# Side-chain swaps in a minibinder for a DUF2505 protein

The target is a DUF2505 domain-containing protein from Myxococcota.

Target sequence: MGNVSFRFDQSADTVYEWVRDPDVIKRRGTALGEREIVVRQEGNAVLVERTVDAEVPSFAKKLFKPTNRVHETKDWDPATRSAKLLVDIKGTPVSIEGTIRIVPDGDGCLYNVDYTVKCSIPLIGKKLAEYVDGLTAKGMRDEYEWSKRELDARD

Starting binder: DVLRELIDIFDELADRGFPQRYLDEPQRMLRRADRLRDRDPRFTRRVIRWARDVLNTIFVFLGLLGHQ

A model of the two together, with the target as the first chain:
Amino acid sequence: MGNVSFRFDQSADTVYEWVRDPDVIKRRGTALGEREIVVRQEGNAVLVERTVDAEVPSFAKKLFKPTNRVHETKDWDPATRSAKLLVDIKGTPVSIEGTIRIVPDGDGCLYNVDYTVKCSIPLIGKKLAEYVDGLTAKGMRDEYEWSKRELDARD
Amino acid sequence: DVLRELIDIFDELADRGFPQRYLDEPQRMLRRADRLRDRDPRFTRRVIRWARDVLNTIFVFLGLLGHQ
Repeated sequence: MGNVSFRFDQSADTVYEWVRDPDVIKRRGTALGEREIVVRQEGNAVLVERTVDAEVPSFAKKLFKPTNRVHETKDWDPATRSAKLLVDIKGTPVSIEGTIRIVPDGDGCLYNVDYTVKCSIPLIGKKLAEYVDGLTAKGMRDEYEWSKRELDARD
Repeated sequence: DVLRELIDIFDELADRGFPQRYLDEPQRMLRRADRLRDRDPRFTRRVIRWARDVLNTIFVFLGLLGHQ
């Protein structure tokens, strides 16, 4: 069980439109090293597929591919500026489920994510989920920092 | 031989300083599967699949550590 909370100096409406914009999503992913980024919108849901690099050591490259495909769904409710989050890391038993909420805070807003890392490996899944939790939070922070720089520079 | 390669991969991770708390159980299970490979080949196949899932998880998230 994890939680992150990020503050933007821009309004909730501005951030809500920013994080759902396909061009923004592609630019953010490219800046963070993701490749083959595909964004689709279905109603209020935003669906993203992308390729990320795995760190496969040279001694393991015969058995393991160097990349993973990541599928992400954010199913937004525009009335509440909240979304159900599902991330599926293909080729692994790992998924991330959660809720995103964008709430006003003064002239800006708070981007809140409550999430759970699920790892379905018997016996060791809980240990690996703990390992993954900190890295998931870092990944979300990296995305936030890029967006904050971009939005702040517009102002 | 996939089983032997997986044993070697976990041993090399340990030698390079990856935290042992995530390696101990896979190392024990792979050694047990190696001892039983002729007597219980279904167990051996299950351990191979299981160990690959562990390594896939480790490698994807190792990439996140090296990112920025």

Every structure and every change in binding described here is a prediction, not a measurement.

## Helix 3 and its surroundings

Problem: What does V54N, in the binder's third helix, do to the starting design?

Solution: Predicted binding is far weaker. The valine rests against target I121 and L128, whereas the asparagine variant has no reliable pose to inspect. A polar amide probably fits badly between these greasy side chains. The starting design remains the incumbent, our best so far.

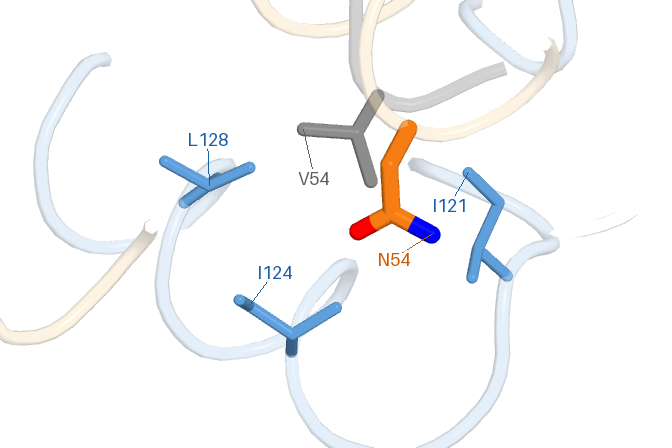
V54N near target I121, I124 and L128, with the old side chain in gray, the new one in orange and target residues in blue. Here and below, any dashes link polar atoms that lie close in one sampled model; some don't hold up in repeat predictions, and the text doesn't count them.

Problem: How does the binder fare with L64R, near the end of helix 3?

Solution: This swap is predicted to improve binding, and it joins the incumbent. The leucine only grazes target L135 and K138. The arginine lies against target L32, E34 and V52, forms salt bridges with E34 and E143, and hydrogen-bonds to the backbone of L32. Its own backbone pairs with that of target D53. A larger side chain with a polar tip seems to reach surface that leucine leaves unused.

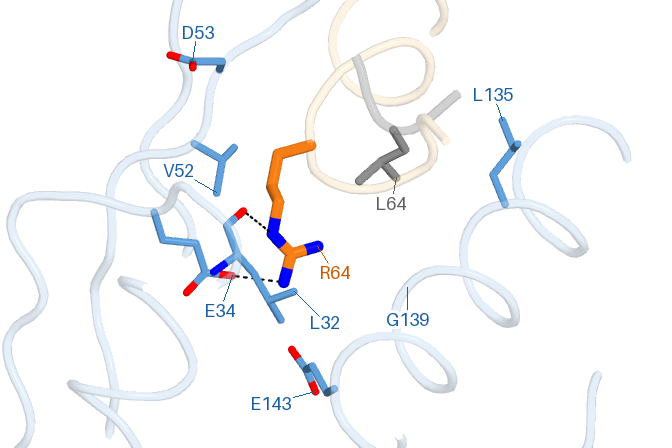
L64R with target L32, E34, V52, D53 and E143.

Problem: What happens with F59I, also in binder helix 3?

Solution: The modelled interaction gets weaker, so the swap is dropped. The phenylalanine nestles among target V56, P57, A60 and F64, and makes a backbone hydrogen bond with target E55. Isoleucine loses that bond and the A60 contact, while packing elsewhere shifts both ways. The short, branched side chain probably fills this hollow less well than a flat ring.

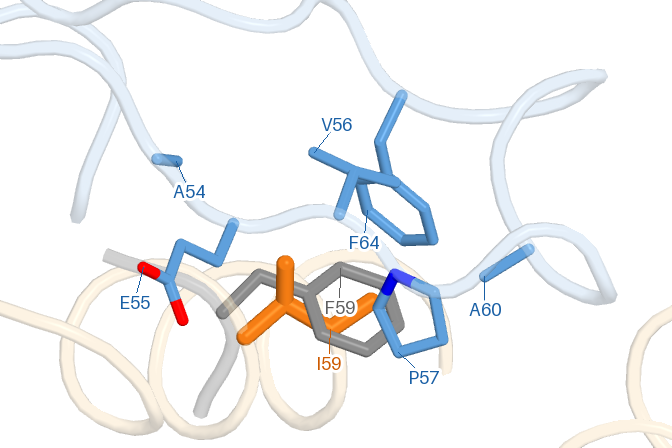
F59I beside target E55, V56, P57, A60 and F64.

Problem: Does R52I, earlier in the same helix, change anything?

Solution: Predicted binding is about the same. The arginine's hydrogen bond to the backbone of target L63 gives way to isoleucine packing against target F64. One interaction may roughly pay for the other. The incumbent keeps R52.

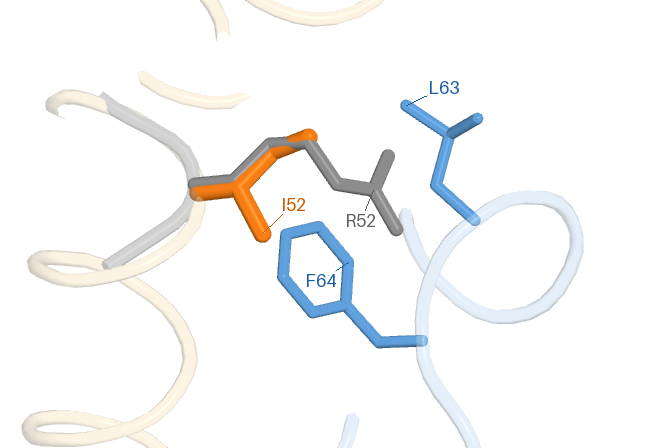
R52I next to target L63 and F64.

Problem: What is the effect of F61L in binder helix 3?

Solution: It is predicted to impair binding, and F61 stays. The ring spans target I89 and V94, in strands, and V132 and L135, in a helix. Leucine keeps the helix contacts and adds Y131, but lets go of both strand residues. Being hydrophobic is apparently not enough without the reach to bridge both sides.

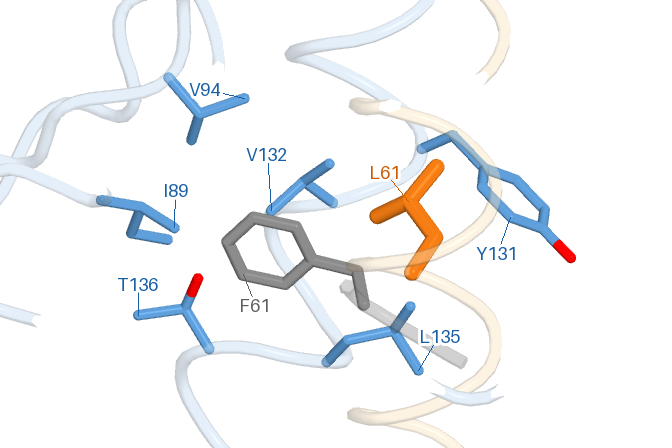
F61L among target I89, V94, Y131, V132 and L135.

## Helices 1 and 3

Problem: Where does E12R, a charge reversal in the binder's first helix, leave the design?

Solution: Predicted binding is stronger, so the incumbent now carries R12 and R64. Glutamate and arginine both lie against target F59, and the contacts alone do not explain the gain. An aromatic face often favors a positive neighbor over a negative one, which may contribute.

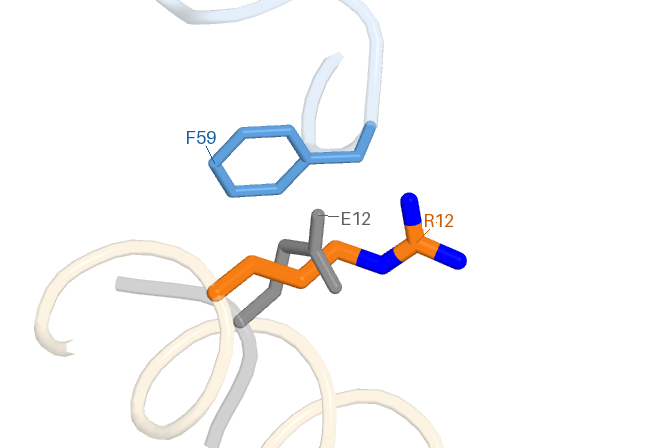
E12R beside target F59.

Problem: How does R64Y compare, back in helix 3?

Solution: The modelled interaction is essentially unchanged, and R64 stays. In this comparison the arginine touches target L32 and hydrogen-bonds to the backbones of L32 and D53, without its earlier salt bridges. Tyrosine leans on target V52 instead. Since a neutral residue does as well, the advantage over leucine may owe more to size and a polar tip than to charge.

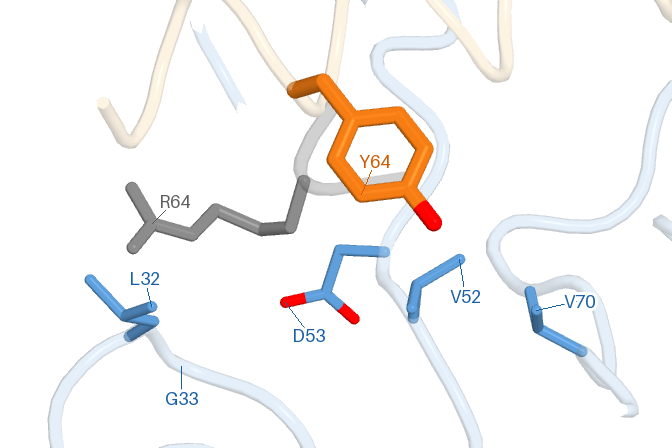
R64Y with target L32, V52 and D53.

Problem: What comes of L55W in binder helix 3?

Solution: Predicted binding is weaker, and L55 is retained. Leucine sits against target F64, and tryptophan touches both F64 and A60. New contacts appear elsewhere too, but binder F59 loses target A60 and its backbone bond to target E55, while binder L13 parts from target F59. The bulky indole probably crowds out neighbors that were already well placed.

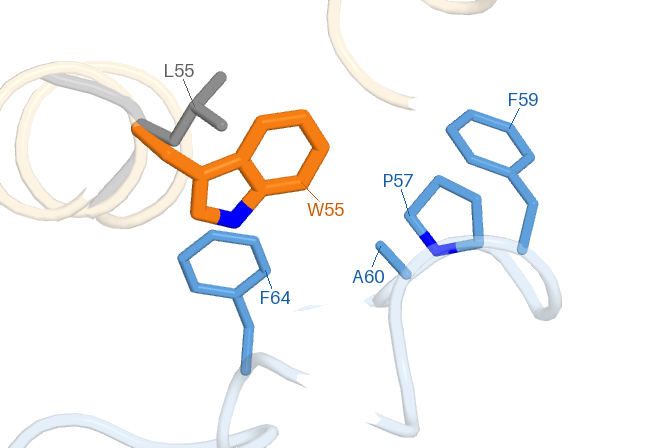
L55W near target P57, F59, A60 and F64.

Problem: Does the binder notice I9V in helix 1?

Solution: Predicted binding holds roughly level. Isoleucine touches target F59, A60 and F64, and valine keeps F59 and A60. Binder L6 also slips off target L63. The lost contacts seem to matter little while the position stays hydrophobic. The incumbent keeps I9.

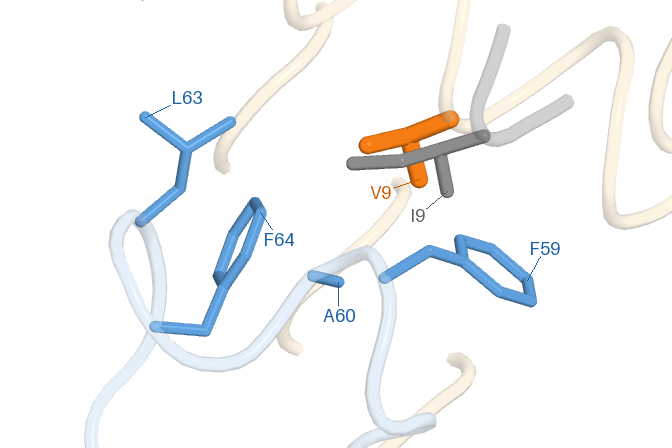
I9V with target F59, A60, L63 and F64.

Problem: And T57S, which removes a methyl group from binder helix 3?

Solution: The modelled interaction gets weaker, so T57 stays. Threonine fits against target V94 and L128, whereas serine only brushes these and their neighbors. Binder V54 loses target L128, though binder Y22 picks it up, and binder F61 loses target L135. The methyl likely fills a small hydrophobic gap and steadies the packing around it.

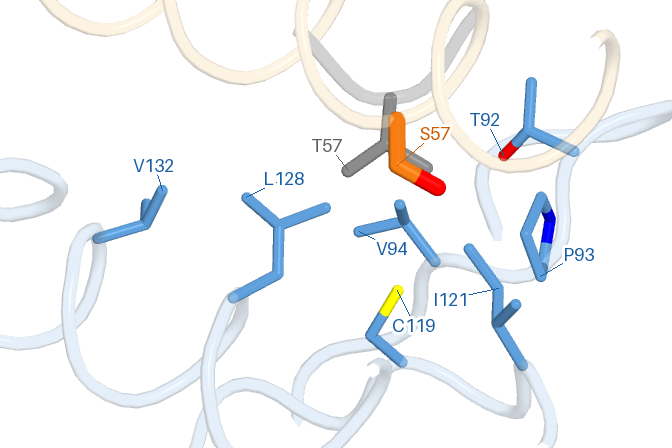
T57S among target P93, V94, C119, I121 and L128.

Problem: What follows from R16K in the binder's first helix?

Solution: Predicted binding barely moves. Arginine and lysine both rest on target F59, and either long, positive side chain appears adequate beside that ring. R16 remains in the incumbent.

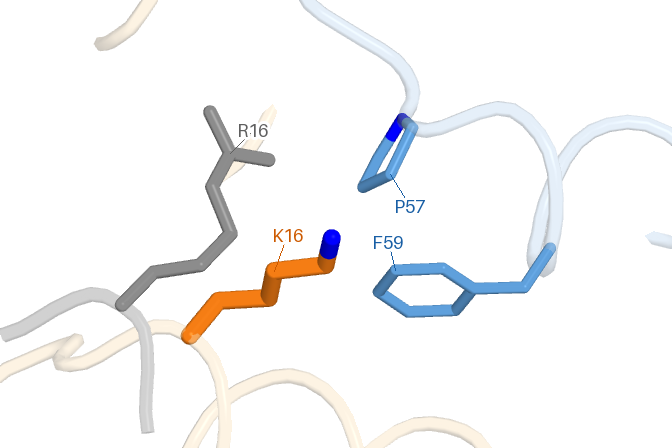
R16K near target P57 and F59.

## The binder's C-terminal stretch

Problem: What does Q68Y do at the binder's very tip?

Solution: The modelled interaction stays much as it was. Glutamine makes only glancing contact with target G139, M140 and E143, and tyrosine finds no consistent partner. This loop position probably contributes little with either residue, and Q68 is kept.

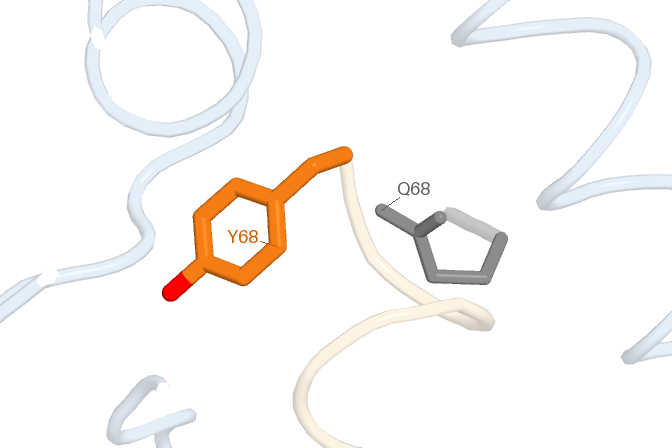
Q68Y, with the old binder laid onto the new pose and no target residue close enough to draw.

Problem: How does L62Q, in binder helix 3, play out?

Solution: The swap is predicted to improve binding, and Q62 joins R12 and R64 in the incumbent. Both leucine and glutamine lie against target E55, so no new contact accounts for the result. A polar side chain may simply be more comfortable than a greasy one beside a charged loop residue.

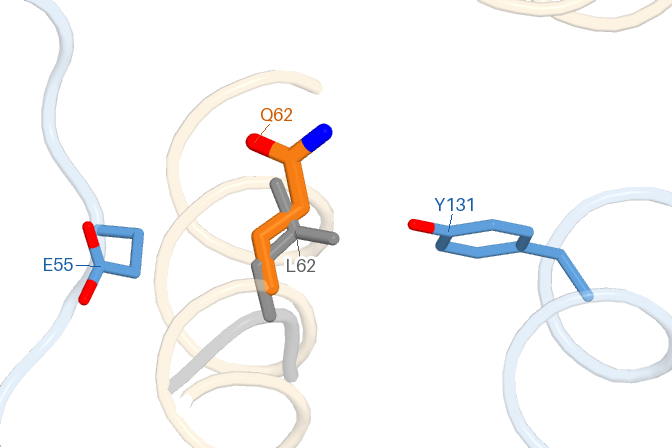
L62Q with target E55 and Y131.

Problem: What about N56P in the same helix?

Solution: Predicted binding is weaker, and N56 stays. Asparagine touches target F64 and hydrogen-bonds to the backbone of target G91, while proline keeps only F64. Binder R52 also loses its hold on target L63 and F64, and binder W50 no longer packs against target P122. Proline cannot donate a hydrogen bond and tends to bend helices, which could explain both the local and the wider losses.

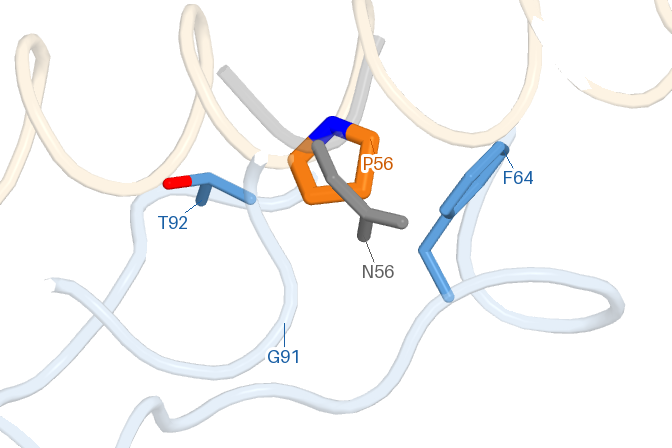
N56P beside target F64, G91 and T92.

Problem: What does Q62D make of binder position 62?

Solution: Predicted binding shows no real change, so Q62 is kept. Aspartate retains the contact with target E55 and adds packing and a backbone hydrogen bond with target D53, but puts its negative charge close to both acids. Elsewhere, some packing shifts and binder N56 loses its bond to target G91. Gains and costs may cancel, and the result fits a general preference for polar residues here.

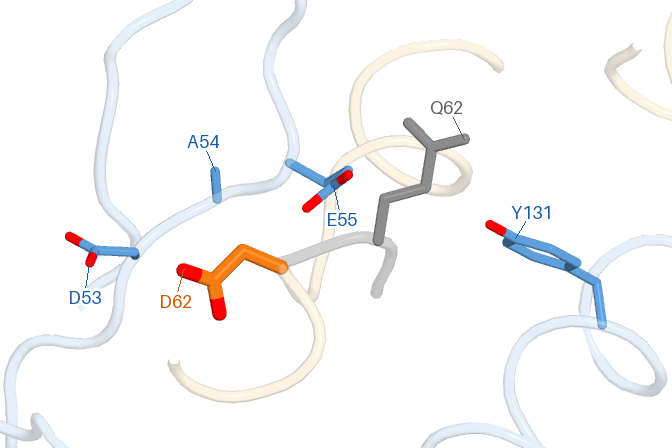
Q62D next to target D53, A54, E55 and Y131.

Problem: What happens when F59Y adds a hydroxyl to binder helix 3?

Solution: The modelled interaction gets much weaker, and the incumbent stands. Tyrosine keeps the same contacts with target E55, V56, P57, A60 and F64, including the backbone bond to E55. Binder L13 loses touch with target F59, but that hardly explains so large a drop. The hydroxyl may be awkward to bury in this hydrophobic hollow. Together with F59I, this suggests that both shape and nonpolar character matter.

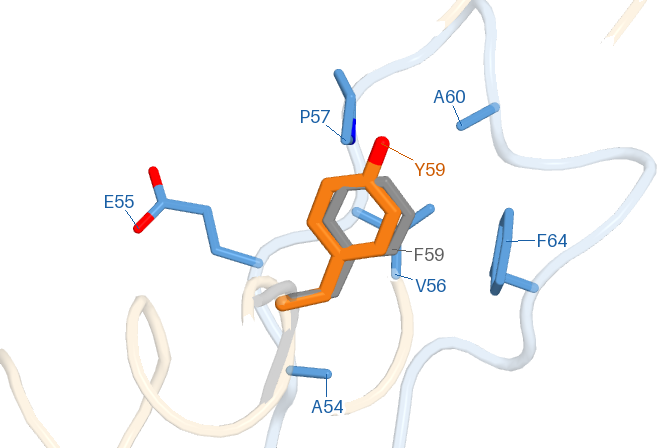
F59Y beside target E55, V56, P57, A60 and F64.

## The whole interface

The best design carries E12R, L62Q and L64R. Its predicted binding is far stronger than that of the starting binder, and its interface is modelled with confidence.

Final binder: DVLRELIDIFDRLADRGFPQRYLDEPQRMLRRADRLRDRDPRFTRRVIRWARDVLNTIFVFQGRLGHQ

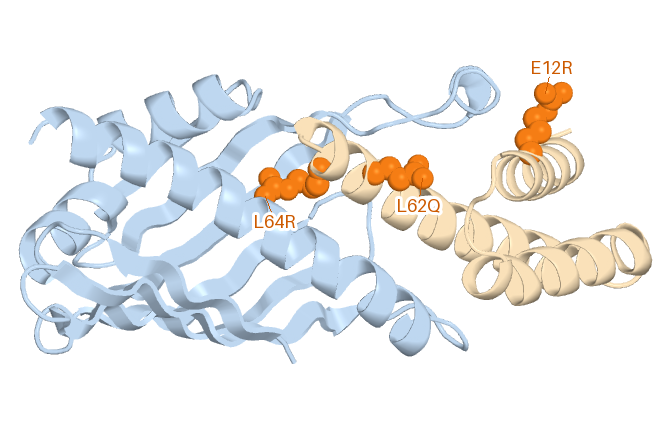
The final complex, with the target in pale blue, the binder in pale orange and the side chains changed from the start as orange spheres.

## What this target wants

The predictions favor a closely fitted hydrophobic core on binder helix 3. Binder F59 fills the hollow made by target V56, P57, A60 and F64, and binder F61 bridges target I89 and V94 to V132 and L135. Phenylalanine is the preferred residue tested at both. Around them, the models favor a small nonpolar side chain at binder 54 against target I121, leucine at 55 against target F64, threonine at 57 against target V94 and L128, and asparagine at 56 to bond with the backbone of target G91. Binder W50 and Y22 also hold the target, near I121 and Y131 respectively, but are untested.

The improvements in predicted binding come from the rim. The models prefer arginine to glutamate at binder 12, beside target F59, a polar residue at binder 62, beside target E55, and a large, polar-tipped one at binder 64. Binder positions 9, 16, 52 and 68 tolerate the swaps tried.

Above all, the predictions argue against added polarity in the core, as in V54N and F59Y. They also disfavor smaller side chains at binder 57, 59 and 61, tryptophan's bulk at 55, and proline at 56.